Side-chain replacements in a nanobody designed against an L,D-TPase domain protein

The target is a bacterial L,D-TPase catalytic domain-containing protein.

Target sequence: MQSDAAAPSPSQPLELFASPDGVLSVGEHTFLCALGKNGVIDADQKTEGDGKTPAGRWQLRYVMYRADRRPSPRTKLPVTTISFSDGWCDDPGHPDYNCPVRLPFDASHEKLFRKDDLYNIIVVLGHNDDPPVPGKGSAIFMHIAKPDYAGTEGCVALAEKDLETLLGLATFETFITITA

Starting nanobody, numbered sequentially along the chain: EVQLVESGGGLVQPGGSLRLSCAASRFFISDSNMYWVRQAPGKGLEWVSEISGGDDSTKYPDSVKGRFTISRDNAKNTLYLQMNSLRPEDTAVYYCAAWVELETRSGVPFPIYYRGQGTLVTVSS

Here is the predicted structure of the unmutated complex.
């Protein structure tokens, strides 16, 4: 290998590493991140609503963003927009558990079109989605952190600038490994 | 279930040509961004071509540009990679990949990435 720490190329898989102390690394970059307010837990022990980030290796699936607030992120990942009718089902008893849904929706869900800036960029992670197991967790995204990096309900949150940087490095086979 | 099945690999001498095929099932390739990726022995995956679902625009890294051509036949639901002027460093398992648009019961589209099982290409004198 010609370089031990060379920046990832667009022709190679990308690996992100998030530690439980709120540090995310990718190539030579190191970023602060916020994790679940109740810590990190092995994915097989995670439950819906526990406020914990699931440890494991998760693929970055695709990006959603607020086109009314910002330009499309530059990335090789698929990108779609967030509208006022976009939700995410978190009802363990519903067939669309842990899937995007159209609002109005007849079961428990998140509304993705938020008033704050946290979901101006969302990266969907491959946690509990192939297929979703009821009650094992839903809506585990990467998204924009609050200025104080307050803990999340389980998502991995980064500053918008840092999230933009890692998305620019992403390839179609990009993974985040979250360690407990 | 979505399936991607590659074929056409084999042994070829340097300077030779091969055409790989990828038969897709359970989705229409005309609507999908599709790719060829490869993995050389002892190396990581390397993207080698892309064809866009919207306008059929194509992209290639410099390592293969001018030698490889991605194309598709929508009637046969088949993706192709024409590889010319092959070099020993092109030796790899070649995979077909796609971003497939699925829908929830409520009709919301979302993309899922699929990669086939691969076909071995060996370039050796």
């Amino acid at each position: 290998m010609q370089s031990d720490a060379a920046a990832p190329s667009p022709s190679q898989p990308l690996e992100l590493f998030a530690s439980p102390d709120g540090v995310l690394s990718v190539g030579e970059h190191t970023f602060l991140c916020a994790l679940g307010k109740n810590g990190v837990i092995d994915a097989d022990q995670k439950t819906e609503g526990d406020g914990k980030t699931p440890a494991g290796r998760w693929q970055l699936r695709y990006v959603m963003y607020r086109a009314d607030r910002r330009p499309s992120p530059r990335t090789k990942l698929p990108v779609t927009t967030i509208s006022f009718s976009d939700g995410w089902c978190d009802d363990p008893g519903h067939p669309d558990y842990n899937c995007p849904v159209r609002l109005p929706f007849d079961a428990s869900h998140e509304k993705l079109f938020r008033k704050d800036d946290l979901y101006n960029i969302i990266v969907v992670l491959g946690h509990n989605d192939d297929p979703p197991v009821p009650g094992k967790g839903s809506a585990i995204f990467m998204h924009i952190a609050k200025p104080d990096y307050a803990g999340t309900e389980g998502c991995v949150a980064l500053a918008e600038k840092d999230l933009e940087t890692l998305l620019g490095l992403a390839t179609f086979e990009t993974f985040i490994t979250i360690t407990a | 279930e979505v399936q991607l099945v590659e074929s056409g690999g084999g042994l070829v001498q340097p300077g030779g040509s091969l055409r790989l095929s990828c038969a897709a099932s359970r989705f229409f390739i005309s609507d999908s961004n599709m790719y060829w990726v490869r993995q050389a022995p002892g190396k990581g995956l390397e993207w080698v071509s892309e064809i866009s679902g919207g306008d059929d625009s194509t992209k290639y890294p410099d390592s293969v540009k001018g030698r490889f051509t991605i194309s598709r036949d929508n009637a046969k639901n088949t993706l192709y990679l024409q590889m010319n002027s092959l070099r020993p460093e092109d030796t790899a398992v070649y995979y077909c990949a796609a971003w497939v648009e699925l829908e929830t019961r409520s009709g919301v589209p979302f993309p899922i990435y699929y990669r086939g099982q691969g076909t071995l290409v060996t370039v050796s004198s």

All structures and binding outcomes here are computed predictions rather than measurements.

The first candidate makes T104Y and S106M in CDR3, where T104 rests on target C99 and P100, and S106 grazes target D96, P100, V101 and R102. In the prediction, the pair seems to hurt binding severely, so the starting nanobody remains the working design. No reliable bound arrangement emerges. The added bulk may crowd the loop against the target, but neither replacement can be singled out.

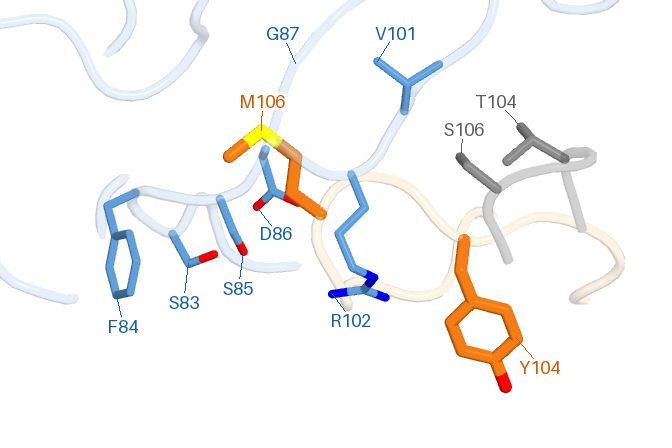
S106M and T104Y laid onto the earlier pose near target S85, D86, V101 and R102, with old side chains gray, new ones orange and target residues blue. Each close-up shows one of several predicted models, with close polar atoms joined by dashes; the text goes by what most predictions agree on, which may be fewer bonds.

The next candidate combines W99R and R105G. Binder W99 lies against target R61, P78 and F172, while R105 touches target P95 and hydrogen-bonds through its backbone to target D96. The pair is expected to weaken the complex greatly and is dropped. The binder's placement becomes uncertain, possibly because a charge at position 99 suits the nonpolar proline and phenylalanine poorly, or because glycine loosens the loop.

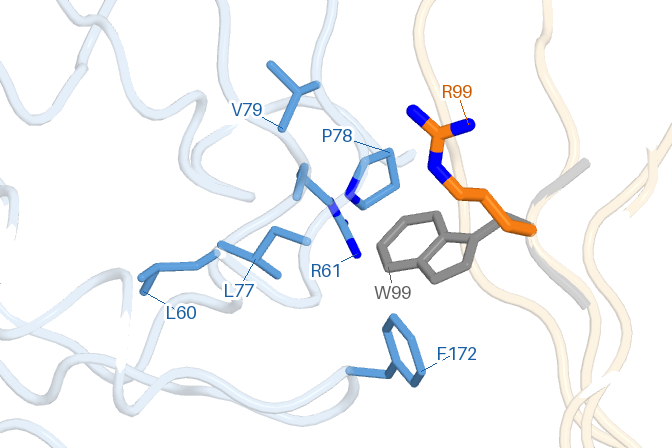
W99R laid onto the earlier pose near target R61, P78 and F172.

W99I and T104Y change the binder residues facing target R61, P78 and F172 and target C99 and P100, respectively. As far as predicted binding goes, the pair is neutral and is not kept. I99 still meets target P78 and F172, Y104 retains only target C99, and binder S106 gains a hydrogen bond to the target P100 backbone. Tryptophan thus appears dispensable, and tyrosine at 104 tolerable, although opposing effects could be cancelling.

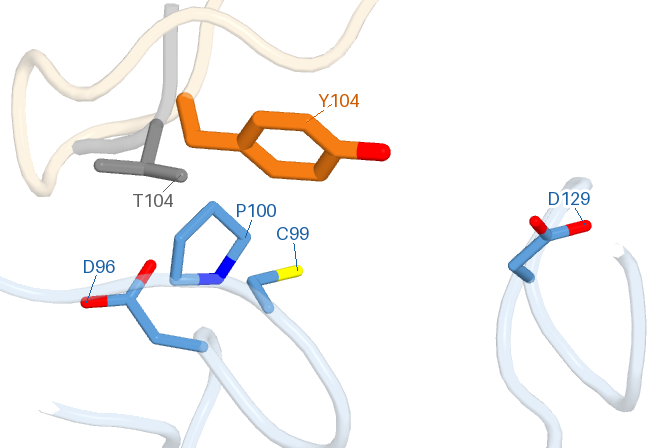
T104Y with target D96, C99, P100 and D129.

S30R in CDR1 and L102R in CDR3 replace residues with no persistent target contact. Predicted binding improves, and both enter the working design. Binder R102 forms a salt bridge with target D130, while R30 remains unengaged. The new charge pair is the likelier explanation, though it is not tested alone.

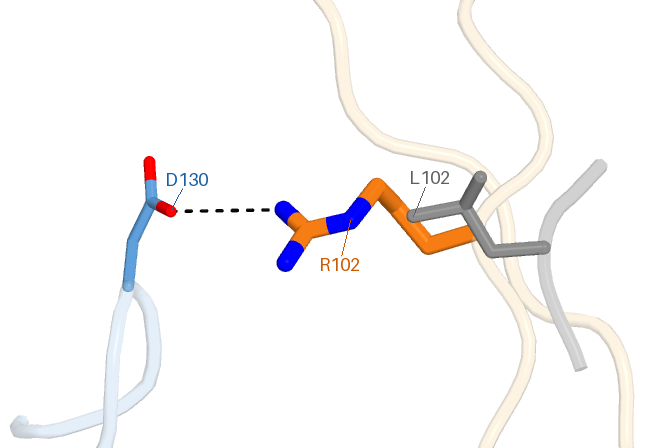
L102R with target D130.

The next replacements are T104I and Y113Q. T104 contacts target C99 and P100, while Y113 lies against target F172 and E173 and hydrogen-bonds to the latter. The modelled complex is likely far looser than with the working design, and the candidate is set aside. It yields no dependable pose. Loss of the aromatic ring beside target F172 is a plausible cause, but isoleucine at 104 may contribute.

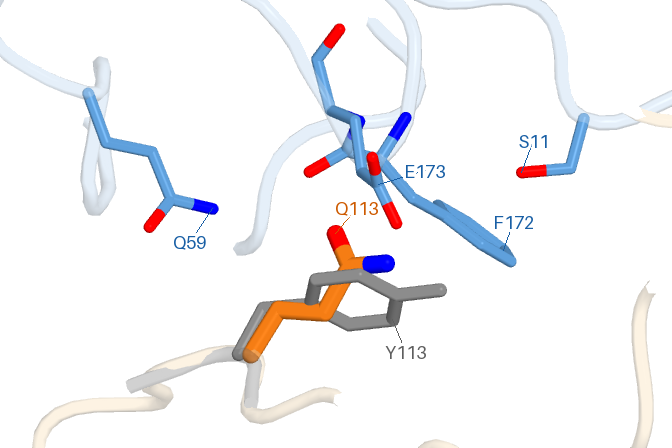
Y113Q laid onto the earlier pose near target Q59, F172 and E173.

P111L changes a CDR3 proline seated against target Y62 and P78. Following this replacement, the binder is predicted to bind much less tightly, so proline stays. L111 keeps target P78 but loses Y62. Proline probably both fits against the tyrosine ring and holds the loop in shape.

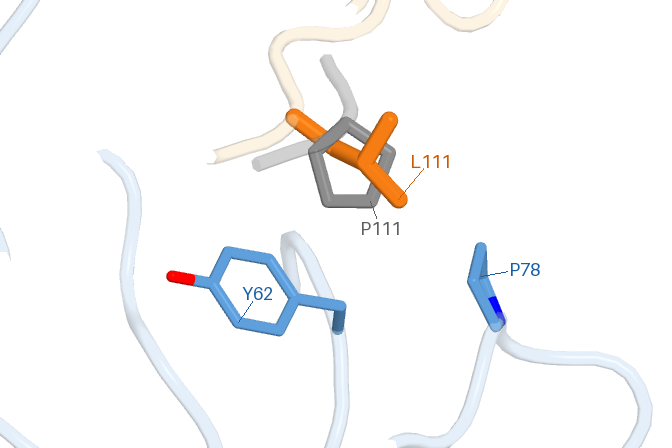
P111L with target Y62 and P78.

W99L alone replaces the tryptophan, which in the working design touches target P78 and F172. It seems to help predicted binding and is carried forward. L99 keeps both partners, and binder framework residue L45 gains contact with target E173. Leucine may cover this nonpolar patch with less bulk, letting the neighbouring framework settle closer.

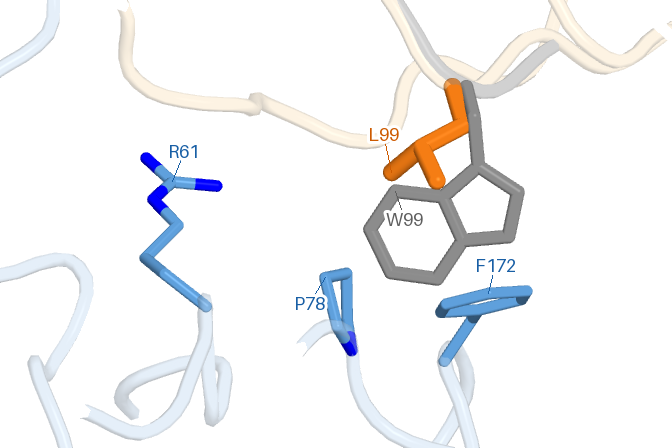
W99L with target R61, P78 and F172.

L99F and R105Y follow, with L99 resting on target P78 and F172, and R105 on target P95 and D96. The pair is expected to weaken the complex and is not adopted. F99 keeps its partners, and Y105 retains target P95 and the backbone hydrogen bond to D96. However, binder R102 and Y114 lose their bonds to target D130, and binder I112 leaves target R61. One of the new rings may shift the loop enough to disturb these contacts.

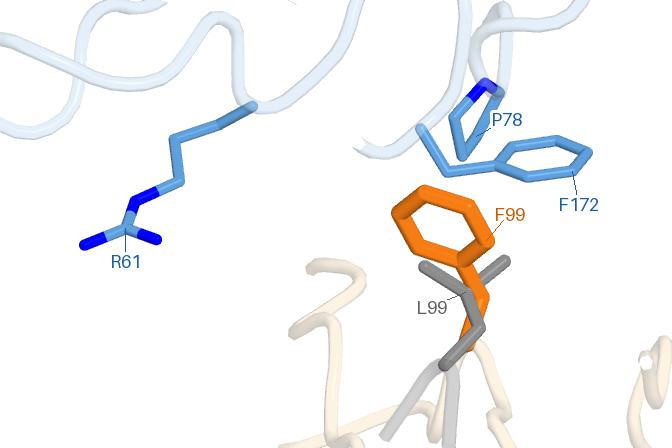
L99F with target R61, P78 and F172.

L99E and V108Y alter the leucine facing target P78 and F172 and the valine lying along target P100, V101 and R102. For predicted binding, the combination is strongly detrimental, and it is discarded. No trustworthy pose remains. Burying a carboxylate on a nonpolar patch is usually costly, and tyrosine may be too large for the valine's site.

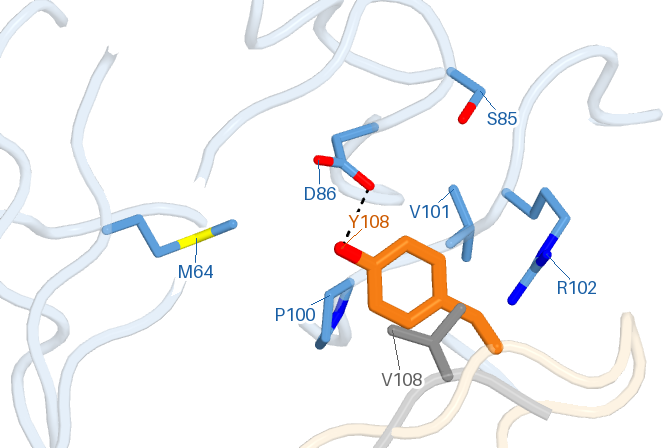
V108Y with target D86, P100, V101 and R102.

Y113A and Y114P replace adjacent binder tyrosines. Y113 contacts target Q59, F172 and E173, and Y114 touches and hydrogen-bonds to target D130. Computed binding deteriorates sharply, and the tyrosines stay. The binder adopts a different pose, with A113 against target P78 and F172 and P114 lacking a lasting partner. Removing the rings and their hydrogen bonds, while constraining the backbone with proline, probably unseats this end of CDR3.

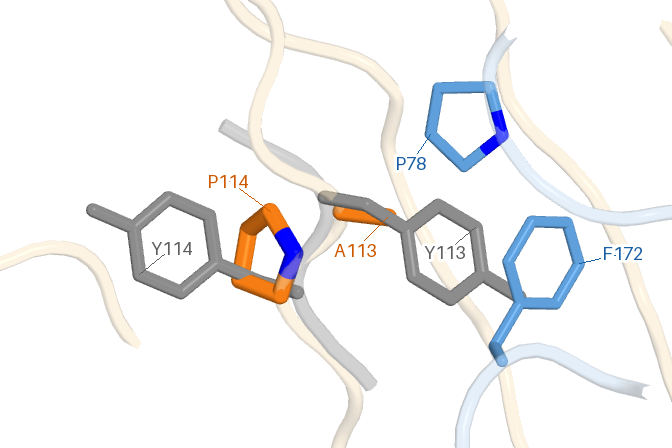
Y113A and Y114P near target P78 and F172, with the old binder laid onto the new pose.

V108Q changes only the valine that contacts target P100, V101 and R102. The modelled complex is likely much looser, so valine is retained. The binder cannot be placed with confidence. Together with the tyrosine candidate, this suggests that the site favors a compact, nonpolar side chain.

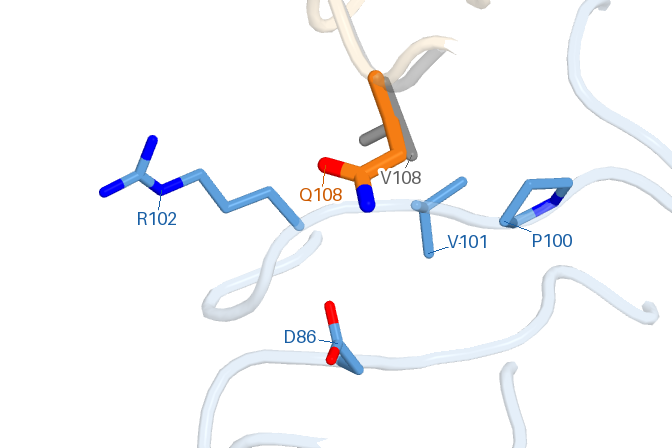
V108Q with target D86, P100, V101 and R102.

The next candidate pairs S106G with Y113N. S106 lightly brushes target D96, V101 and R102, and Y113 engages target Q59, F172 and E173. With these replacements, the binder is predicted to hold the target far less tightly, and neither is kept. G106 still skims target D96 and R102, while N113 touches target F172 and hydrogen-bonds to Q59 and E173. These contacts do not explain so large a loss, though a smaller packing surface or a more flexible loop might.

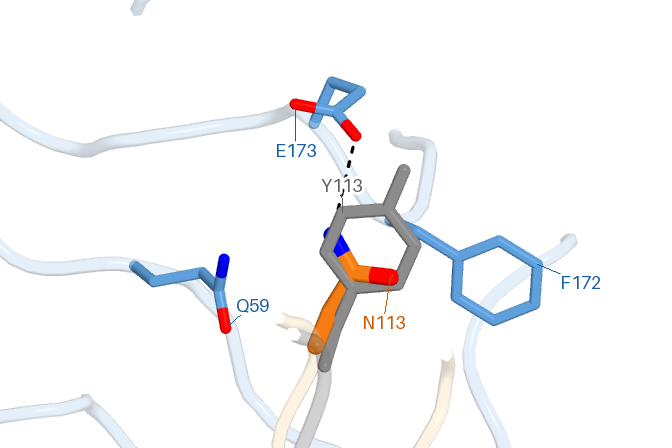
Y113N with target Q59, F172 and E173.

F110W enlarges a binder ring that lies against target Y62 and P100. It seems to hurt binding in the prediction and is dropped. W110 keeps both partners and also reaches target D129. The indole may fit less comfortably than a six-membered ring, despite touching more of the target.

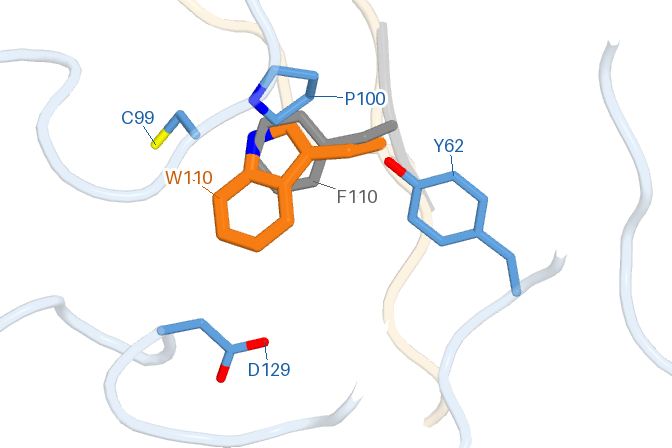
F110W with target Y62, P100 and D129.

P111V and I112L replace the proline on target Y62 and P78 and the isoleucine on target R61 and D130. They are expected to weaken the complex substantially, leaving the working design unchanged. The pose shifts, with V111 keeping the proline's partners and L112 retaining only target R61. As with P111L, losing proline's backbone constraint may matter, although I112L could share responsibility.

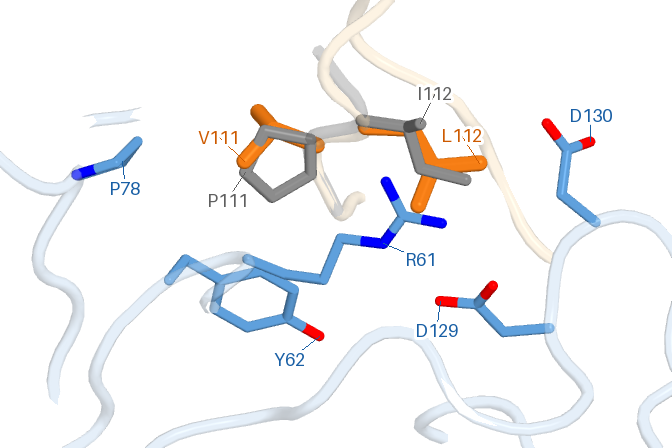
P111V and I112L with target R61, Y62, P78 and D130.

T104S and F110Y modify the threonine on target C99 and P100 and the phenylalanine on target Y62 and P100. In terms of predicted binding, the pair is beneficial and joins the working design. S104 hydrogen-bonds to the target P100 backbone, and Y110 preserves the ring's contacts. Binder S106 gains a backbone hydrogen bond to target D96, while binder Y35 loses target F172. The smaller serine may let the loop form better polar contacts, but its effect cannot be separated from that of F110Y.

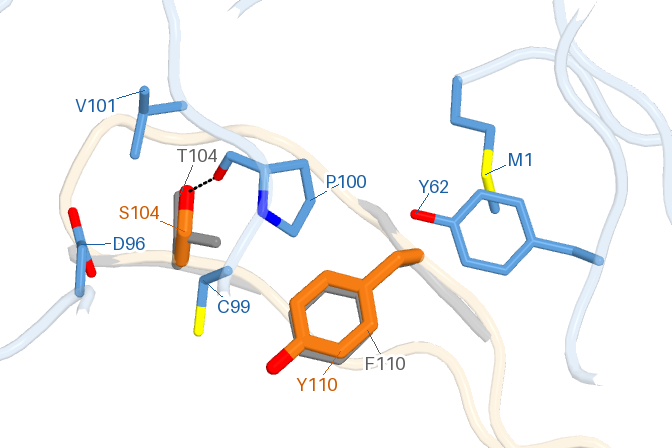
F110Y and T104S with target Y62, D96, C99 and P100.

D56G changes a CDR2 residue with no regular target partner, and R105Y changes the arginine beside target P95 and D96. Predicted binding remains comparable, and the candidate is not adopted. Y105 reproduces the contact with target P95 and the backbone hydrogen bond to D96, which does not require arginine. This tolerance hints that L99F caused the earlier loss when paired with R105Y, although the surrounding sequence differs.

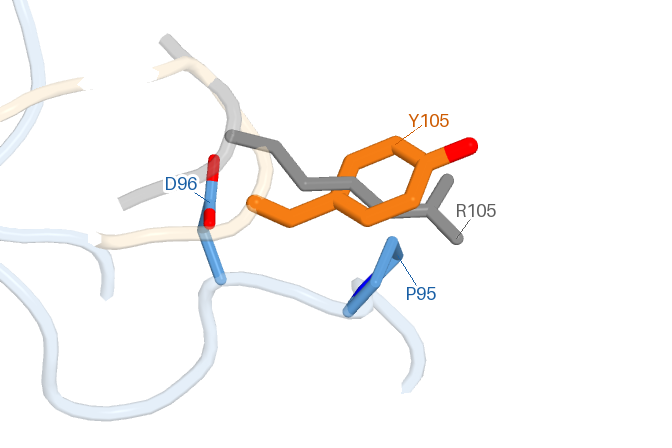
R105Y with target P95 and D96.

I112D replaces the binder isoleucine resting against target R61. The modelled complex is likely far looser, and isoleucine stays. Although aspartate could in principle pair with arginine, no convincing pose emerges. The isoleucine probably supplies nonpolar packing along the arginine side chain that a short, charged residue cannot.

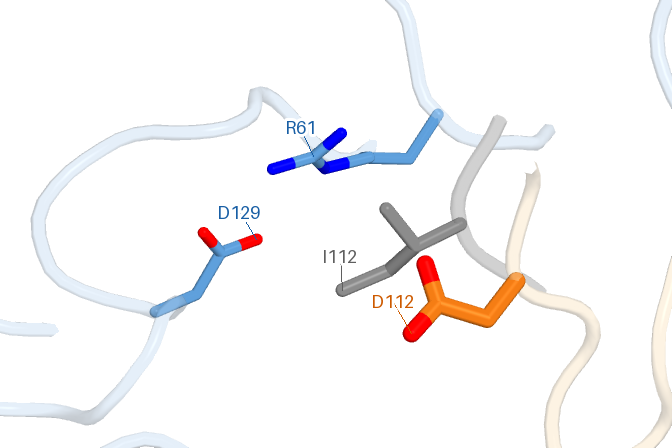
I112D with target R61 and D129.

I29V in CDR1 and E103K in CDR3 alter residues without sustained target contact. After these replacements, the binder is predicted to bind about as tightly as the working design, which is retained. Binder W47 picks up target A6, but neither new residue engages the target, which probably explains the neutral result.

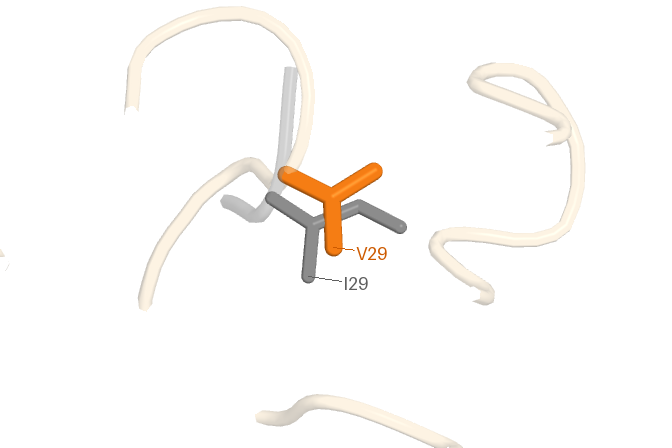
I29V, with no target residue close enough to be drawn.

The best design overall carries S30R, W99L, L102R, T104S and F110Y. It is predicted to bind far better than the starting nanobody, and its interface is modelled with confidence.

Final sequence: EVQLVESGGGLVQPGGSLRLSCAASRFFIRDSNMYWVRQAPGKGLEWVSEISGGDDSTKYPDSVKGRFTISRDNAKNTLYLQMNSLRPEDTAVYYCAALVERESRSGVPYPIYYRGQGTLVTVSS

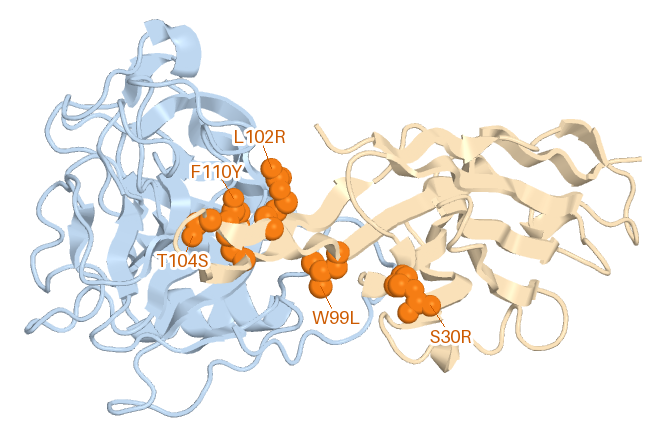
The whole final complex, with the target pale blue, the binder pale orange and side chains that differ from the start as orange spheres.

The predictions favor an interface carried by CDR3 and supported by the framework, with binder L45, E46 and W47 along target P10 and P13, and binder R115 salt-bridged to target E173. Nonpolar side chains of modest size suit the packing sites: leucine at binder position 99 against target P78 and F172, valine at 108 against target P100 to R102, proline at 111 against target Y62 and P78, and isoleucine at 112 against target R61. Position 110 favors tyrosine or phenylalanine over tryptophan.

Evidence from paired replacements supports tyrosine at binder position 113 beside target F172 and E173, arginine at 102 and tyrosine at 114 for target D130, and serines at 104 and 106 for hydrogen bonds to the target stretch from D96 to R102. Binder position 105 accepts arginine or tyrosine, and the changes tried at 29, 56 and 103 make little difference. The predictions disfavor charged or polar residues at 99, 108 and 112, extra bulk at 99, 108 and 110, and removal of the proline at 111 or the aromatic ring at 113.